A binder for this site has to cover a helical surface on which acidic side chains lie close to arginines and to patches of nonpolar residues, so a charged group that suits one neighbour may repel the next. The target is a hemerythrin HHE cation binding domain-containing protein from Maricaulis, possibly just one domain of it. Every structure and binding effect described here is predicted by computation, not measured.

Target sequence: MFQDVDAFDHDEQALFSALDTALQDGLASPTGRSAYHRAMAALDQLVEDREERLYSPLAADPLTRDYISRLDGQIHGVSGRIDILRTHIELGLMSASENHADLDASLLRLVRQLRARFRREAVLIPVYAGWLDRSANLTEAAL

The starting design, a 65-residue minibinder: LEELIKAFRETLIKYLEAKKEYKEVSKRPESGEVIHRRRKLKFAIGKGARTLALLAYAIVKAILA

Computed backbone of the complex, before any changes:
């Protein structure tokens, strides 16, 4: 559950395990392509879950809002590069004439950008833990 | 082919409206609501751009087939 701090590491580990398989098997192979698509589905789910359970509540709270605003500025460029790399890989996979070695290099760059993004997001882990603790205490005090 | 063109048109309309709203929201004073909406629009814009690129390629391939 995203209300558990440990869930952040678990979701990232599953994503990067699929990406490692895609890199090992290569995008020229069916298993490598299958692993890539699993990774992108996992990434989309992870991003959506974090948006709903991490970013939205912290942005709504005046005590934590500035952390979200600063993080958005810091990861704006990385997020754009991730989108470009995904598009390049997926267009290449649709093309019969694409050089798969080039796509494998692009996949490696994508993995590096994802690690950079999640390293920056990790700053929010202690912020989120503190937010959960304050929210739980306020609920109990109101009883 | 017809379904691909329909999907492209629908995606393009949503993409362009999201870009317009992103610009308008970015003019407002920063708040939790503004941050939340801008993040959702940024996600939609990125996904929309990627989807349009893939649909455009698929349409060209279908025409040239």
């Amino acid at each position: 559950m995203f209300q558990d701090v440990d869930a952040f590491d678990h979701d990232e580990q599953a994503l990067f395990s699929a990406l490692d398989t895609a890199l090992q098997d290569g995008l020229a192979s069916p298993t490598g392509r299958s692993a890539y698509h699993r990774a992108m589905a996992a990434l989309d789910q992870l991003v959506e879950d974090r948006e709903e359970r991490l970013y939205s509540p912290l942005a709504a709270d005046p005590l934590t809002r500035d952390y979200i605003s600063r993080l958005d500025g810091q990861i704006h460029g990385v997020s754009g590069r991730i989108d470009i790399l995904r598009t390049h890989i997926e267009l290449g996979l649709m093309s019969a004439s694409e050089n798969h070695a080039d796509l494998d290099a692009s996949l490696l760059r994508l993995v590096r950008q994802l690690r950079a993004r999640f390293r920056r997001e990790a700053v929010l882990i202690p912020v989120y833990a503190g937010w959960l603790d304050r929210s739980a205490n306020l609920t109990e005090a109101a009883l | 082919l017809e379904e691909l063109i329909k999907a492209f048109r629908e995606t393009l309309i949503k993409y362009l409206e999201a870009k317009k709203e992103y610009k308008e929201v970015s003019k407002r004073p920063e708040s939790g609501e503004v941050i939340h909406r801008r993040r959702k629009l940024k996600f939609a814009i990125g996904k929309g751009a990627r989807t349009l690129a893939l649909l455009a390629y698929a349409i060209v391939k279908a025409i040239l087939a």

The binder meets the target mainly through its second helix. At one end, its Ile35 rests on target Ala59 and Arg65, and Glu30 in the preceding loop hydrogen-bonds to Ser69. In the middle, binder Arg39, Lys42, Phe43 and Arg50 face a largely polar stretch. At the other end, binder Leu54 and Tyr57 cover target Leu91 and Met94. Mutations always refer to the binder, and each variant is compared with the template, the best design so far, initially the starting design.

With Lys42→Gln and Arg50→Lys, computed binding goes down. In the template, Lys42 hydrogen-bonds to target His76, while Arg50 forms a salt bridge with Asp83 and lies against Arg86 and Thr87. Lysine keeps the charge at 50 but lacks arginine's broad guanidinium group, which may matter. The variant has no reliable placement on the target, so its contacts are unknown.

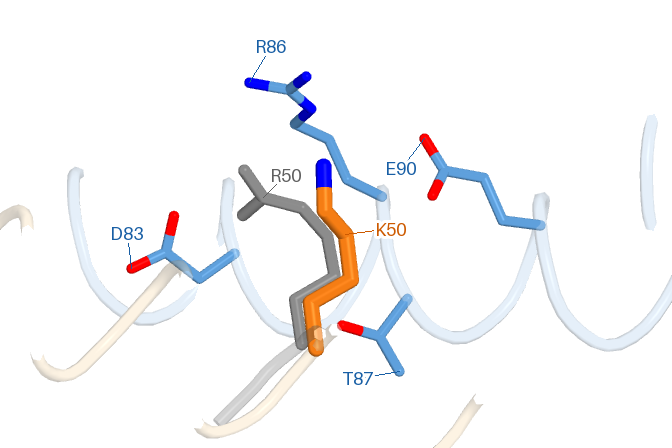
Arg50→Lys near target Asp83, Arg86, Thr87 and Glu90, with the old side chain gray, the new one orange and target residues blue. Each close-up shows one of several predicted models, with close polar atoms joined by dashes; some don't hold up in repeat predictions, and the text doesn't count them.

Arg50→Asp with Leu54→Val reduces predicted binding. Aspartate would put a negative charge beside target Asp83, and valine has less reach toward Glu90, Leu91 and Met94, which Leu54 covers. Both explanations are inferences, since the modelled complex is uncertain.

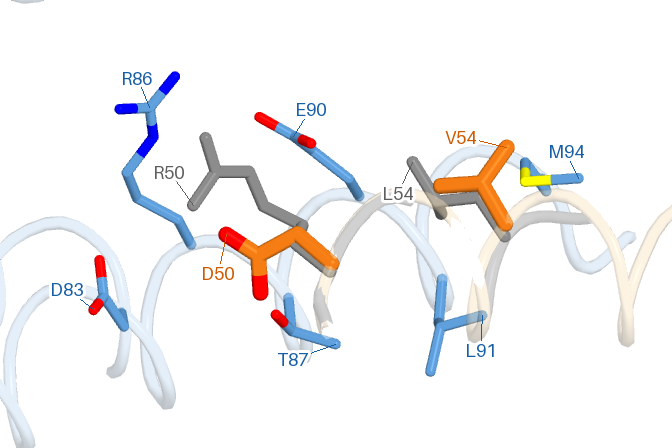
Arg50→Asp and Leu54→Val, laid onto the template's pose, with target Asp83, Arg86, Thr87, Glu90, Leu91 and Met94.

The combination of Lys42→Met, Tyr57→Arg and Ala58→Gly is predicted to be harmful, and no dependable pose emerges. Methionine cannot replace the lysine's hydrogen bond to target His76, and arginine removes the aromatic ring lying on Leu91, Met94 and Ser95. Ala58 only grazes target Met94, but glycine there could loosen the helix.

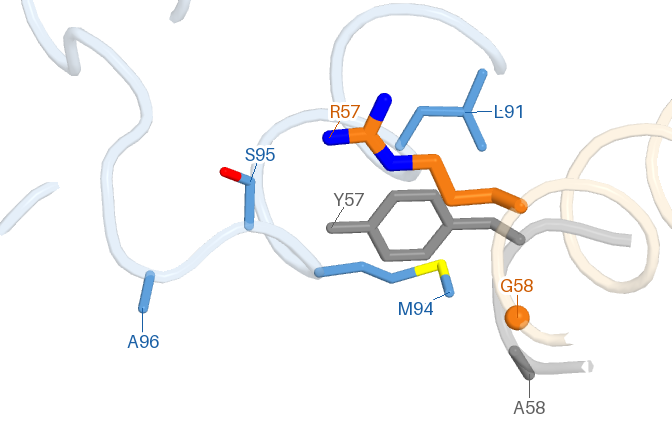
Tyr57→Arg and Ala58→Gly beside target Leu91, Met94, Ser95 and Ala96.

On making Arg39→Gly and Ala58→Glu, predicted affinity falls. Arg39 bridges target Glu51 and Asp72 and leans on Tyr55, although it also sits near the like-charged Arg117. Glycine can supply none of these side-chain contacts, and Glu58 would bring a charge next to target Met94. The variant's position is too uncertain to separate these effects.

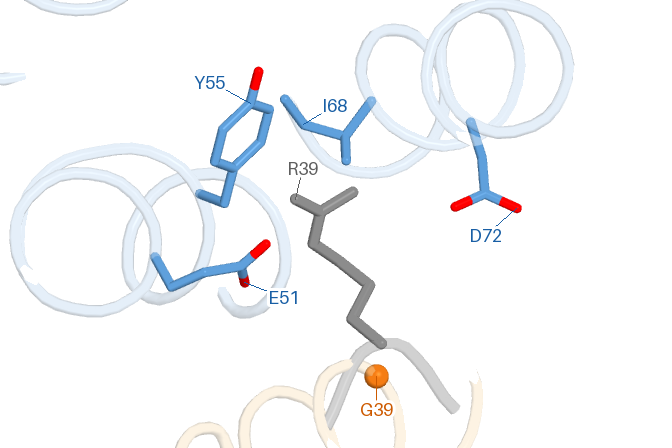
Arg39→Gly among target Glu51, Tyr55, Ile68 and Asp72.

Arg39→Phe and Leu54→Phe make the modelled interface deteriorate, again without a trustworthy pose. A ring at 39 offers bulk but no charge for target Glu51 and Asp72. At 54, it may be too large or rigid for the space leucine occupies against target Leu91 and Met94.

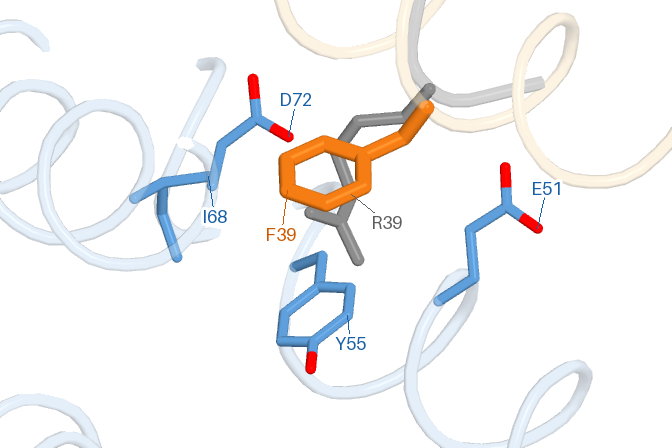
Arg39→Phe with target Glu51, Tyr55, Ile68 and Asp72.

Lys42→Arg, Gly46→Arg and Ala53→Thr leave predicted binding essentially unchanged. Residue 42 trades its hydrogen bond to target His76 for a salt bridge with Asp72, and Arg46 takes over His76, where glycine only brushed Asp83. Thr53 settles on target Thr87, which alanine scarcely reached. Meanwhile, the binder loses Glu30's bond to Ser69 and Arg39's packing on Asp72, though Arg39 is no longer close to Arg117. Gains and losses may cancel, and the starting design remains the template.

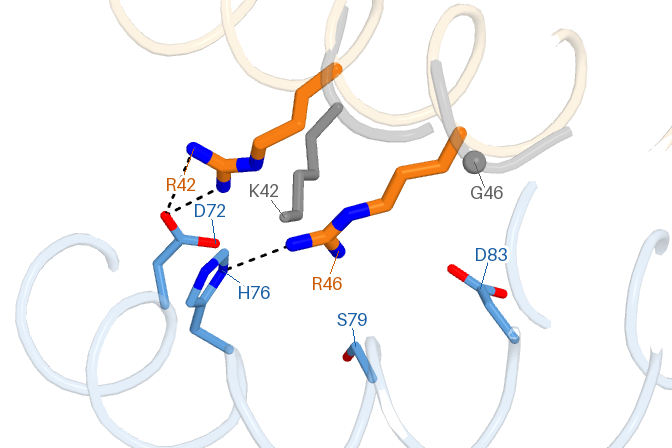
Gly46→Arg and Lys42→Arg facing target Asp72, His76, Ser79 and Asp83.

When Lys42→Glu is paired with Gly46→Glu, computed binding goes down. The lysine that bonded to target His76 is gone, and carboxylates would face a stretch bearing Asp72 and Asp83. Repulsion is plausible, though the model cannot place this variant with confidence.

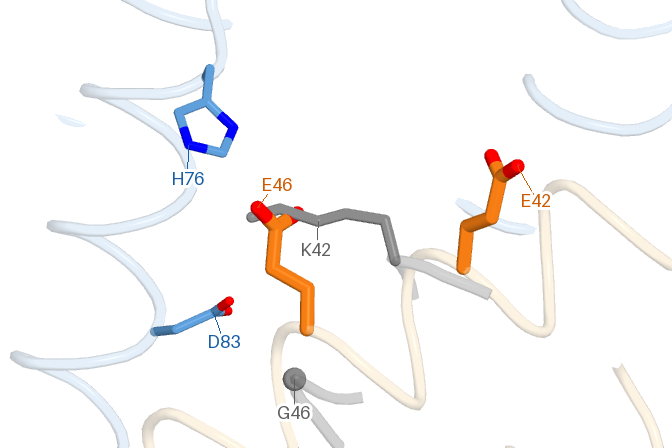
Gly46→Glu and Lys42→Glu near target His76 and Asp83.

His36→Leu with Lys42→Arg greatly improves predicted binding. Histidine made only marginal contact with target Ser56, whereas leucine nestles against Tyr55, Ser56 and Ala59, a patch whose ring and methyl group suit a nonpolar partner. Binder Ile35 gives up its contact with Ala59. Arg42 again exchanges the bond to target His76 for a salt bridge with Asp72. Neither mutation is tested alone, so the gain belongs to the pair, and both enter the template.

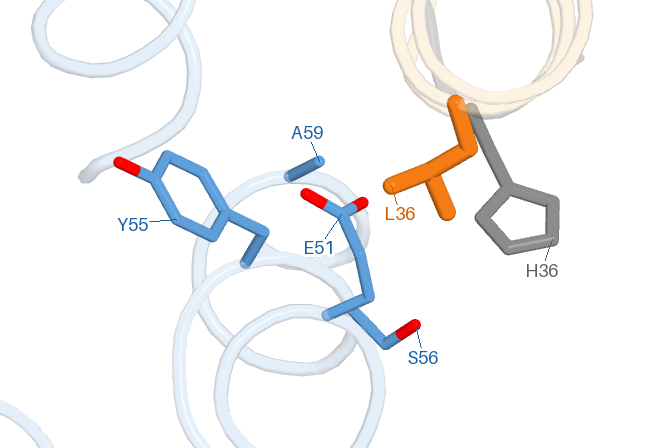
His36→Leu beside target Glu51, Tyr55, Ser56 and Ala59.

Predicted affinity falls sharply with Gly32→Gln, Gly46→Lys and Arg50→Trp. In this template, Arg50 pairs with target Glu90 as well as Asp83, which tryptophan cannot do. The glycines lie just within reach of the target, 32 by Ala59 and Arg65 and 46 by Asp83, so larger residues might crowd it. No credible pose is available to check this.

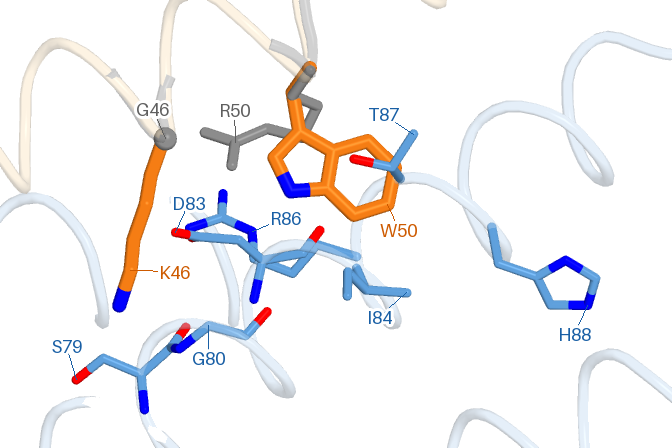
Arg50→Trp and Gly46→Lys, laid onto the template's pose, with target Ser79, Gly80, Asp83, Ile84, Arg86, Thr87 and His88.

Arg50→Asp together with Ala53→Leu is predicted to be very harmful and leaves the binder's position unresolved. Aspartate might suit target Arg86, but it would replace the salt bridges to Asp83 and Glu90 with like-charge repulsion. Leucine may also overfill the gap between Ala53 and target Thr87 and Leu91.

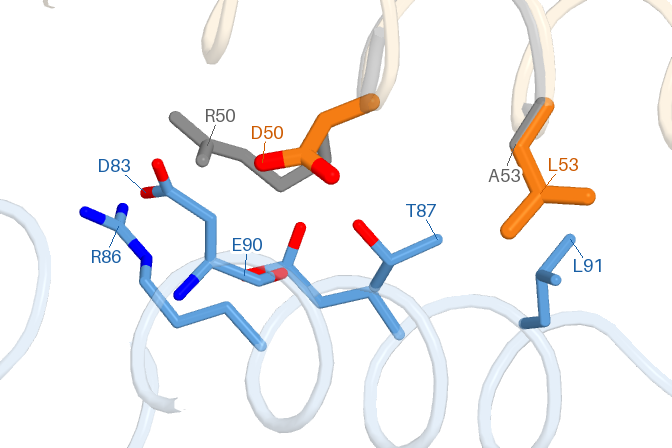
Arg50→Asp and Ala53→Leu, superimposed on the template's pose, by target Asp83, Arg86, Thr87, Glu90 and Leu91.

With Gly46→His and Leu54→Thr, the modelled interface deteriorates badly. His46 adds packing against target Ser79 and Asp83, while Thr54 keeps Leu91 and Met94 but loses Glu90. A shorter, more polar residue probably covers this patch less well than leucine, although the histidine could also contribute to the loss.

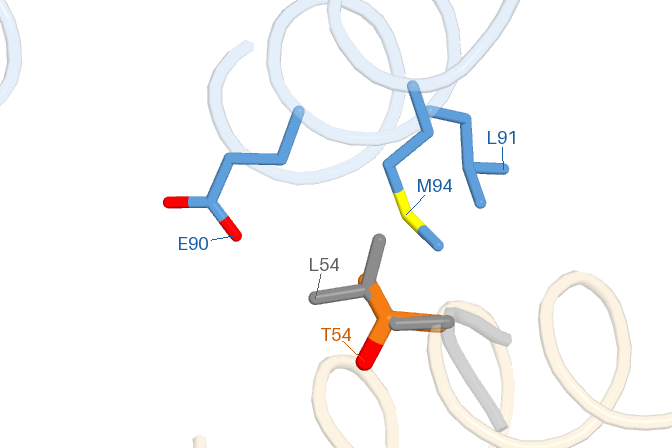
Leu54→Thr against target Glu90, Leu91 and Met94.

Computed binding drops steeply for Gly46→Asn and Arg50→Ser. Serine is too short and uncharged to reproduce arginine's pairing with target Asp83 and Glu90 or its packing along Arg86 and Thr87. Whether Asn46 adds anything near Asp83 is unknown, as the pose is unreliable.

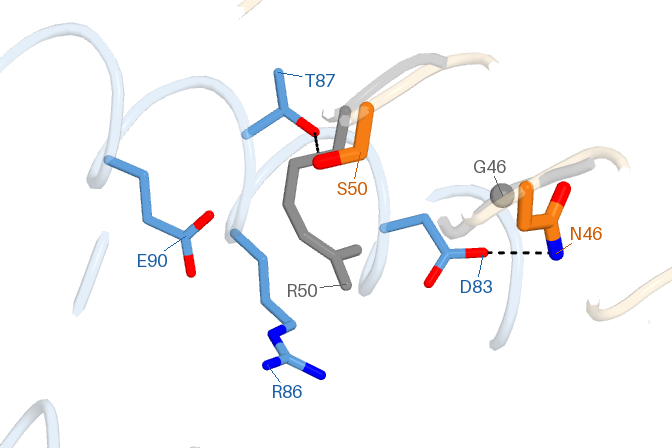
Arg50→Ser and Gly46→Asn near target Asp83, Arg86, Thr87 and Glu90.

Ser31→Arg and Gly46→Arg strongly reduce predicted binding. Loop residue 31 only skims target Arg65 before and after. Arg46 now packs on target Asp83 and forms a salt bridge with it, but also approaches Arg117, and binder Phe43 loses its contact with Glu51. Extra positive charge near the target's arginines may be a cost, but these contacts do not clearly account for so large a drop.

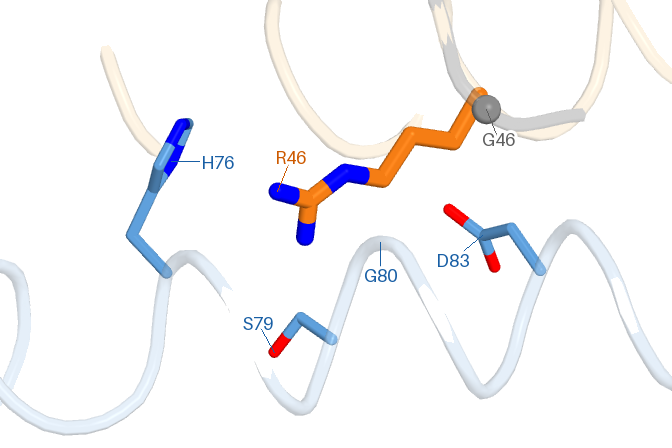
Gly46→Arg with target His76, Ser79, Gly80 and Asp83.

For Arg39→Tyr with Arg42→Gln, predicted affinity falls a long way. Tyr39 packs on target Glu51 and Tyr55 and hydrogen-bonds to Arg117, while Gln42 bonds to the side chain and backbone of His76. Binder Lys40 gains a contact with Glu51 as Phe43 loses one. The arginines' salt bridges to Glu51 and Asp72 are gone, which suggests that neutral hydrogen bonds are a poor substitute on this acidic stretch.

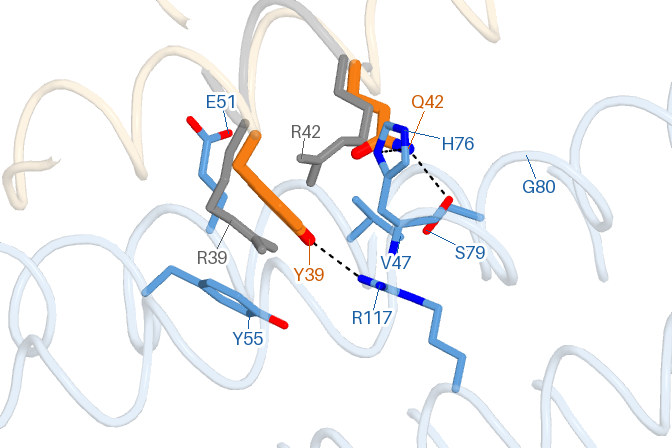
Arg39→Tyr and Arg42→Gln among target Val47, Glu51, Tyr55, His76, Ser79, Gly80 and Arg117.

The modelled interface improves with Tyr15→Phe, Phe43→Arg and Ala53→Thr. Phe43 lay on target Val47 and Glu51; arginine lets go of Val47 but keeps the packing on Glu51 and adds a salt bridge to it. Thr53 again fills out the contact with target Thr87. Residue 15, in the first helix, has no lasting target contact in either form, and Arg42 loses its bridge to Asp72. The individual contributions are unresolved, and all three mutations join the template.

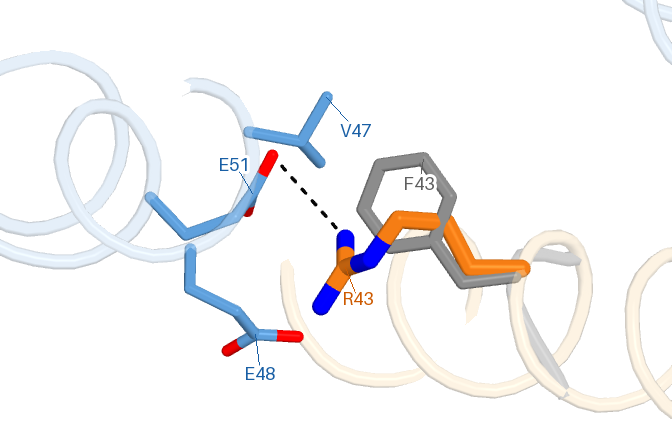
Phe43→Arg beside target Val47, Glu48 and Glu51.

Arg39→Pro, Arg43→Met and Leu54→Ile send computed binding far down, with no convincing pose. Neither proline nor methionine can maintain the arginines' charge pairing around target Glu51 and Asp72, and proline is likely to disrupt the helix. Isoleucine branches closer to the backbone than leucine and may fit target Glu90, Leu91 and Met94 differently.

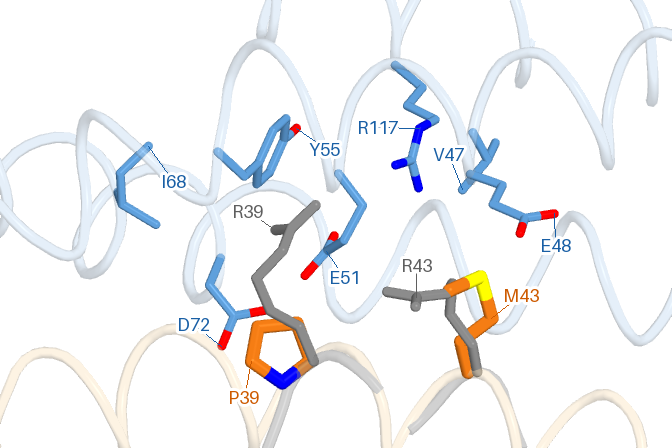
Arg39→Pro and Arg43→Met with target Val47, Glu48, Glu51, Tyr55, Ile68, Asp72 and Arg117.

With Gly46→Arg and Leu64→Arg, predicted affinity rises. Where glycine hardly met target Asp83, Arg46 hydrogen-bonds to the backbone and side chain of His76 and lies along Ser79 and Asp83. Binder Arg42 regains its salt bridge with Asp72, while residue 64 has no stable target contact before or after. Arg46 also occurs in a neutral variant and a much poorer one, so any benefit seems to depend on its orientation and the accompanying mutations. Both mutations are kept.

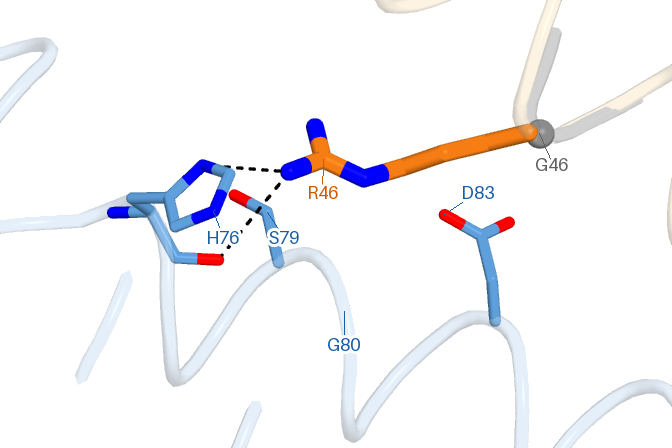
Gly46→Arg alongside target His76, Ser79, Gly80 and Asp83.

This variant is the best overall, with a confidently modelled interface and predicted binding far better than that of the starting design. It carries Tyr15→Phe, His36→Leu, Lys42→Arg, Phe43→Arg, Gly46→Arg, Ala53→Thr and Leu64→Arg.

Final sequence: LEELIKAFRETLIKFLEAKKEYKEVSKRPESGEVILRRRKLRRAIRKGARTLTLLAYAIVKAIRA

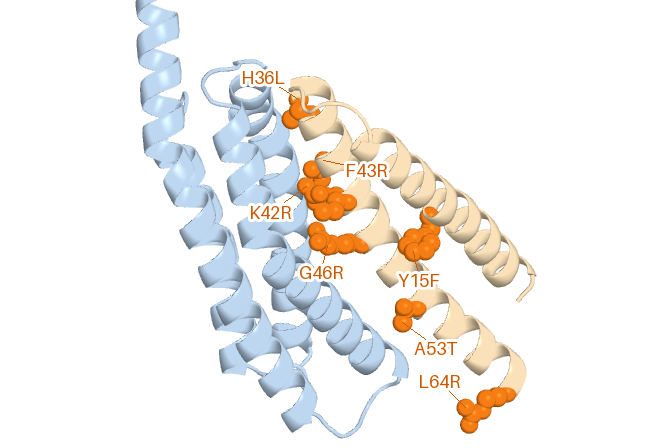
The final complex, with the target pale blue, the binder pale orange and side chains that differ from the start as orange spheres.

The predictions favor a helix with a positively charged middle and nonpolar ends. In the middle, they favor arginine at binder position 39 for target Glu51 and Asp72, at 42 for Asp72, at 43 for Glu51, and at 50 for Asp83 and Glu90. Arginine at 46 can reach target His76, but its value depends on context. At one end, Ile35 sits on target Arg65 and Ile68, Leu36 on Tyr55, Ser56 and Ala59, and Glu30 bonds to Ser69. At the other, a modest threonine at 53 meets target Thr87 and Leu91, while Leu54 and Tyr57 cover Leu91 and Met94.

Since mutations are always tested in groups, these preferences are inferences. Every variant that replaces Arg39, Arg50 or Leu54 has lower predicted binding, even when the substitute is lysine at 50 or isoleucine at 54. The predictions also argue against acidic residues facing the target's carboxylates, against glycine or proline in place of the helix's contact residues, and against giving up the central salt bridges for neutral contacts.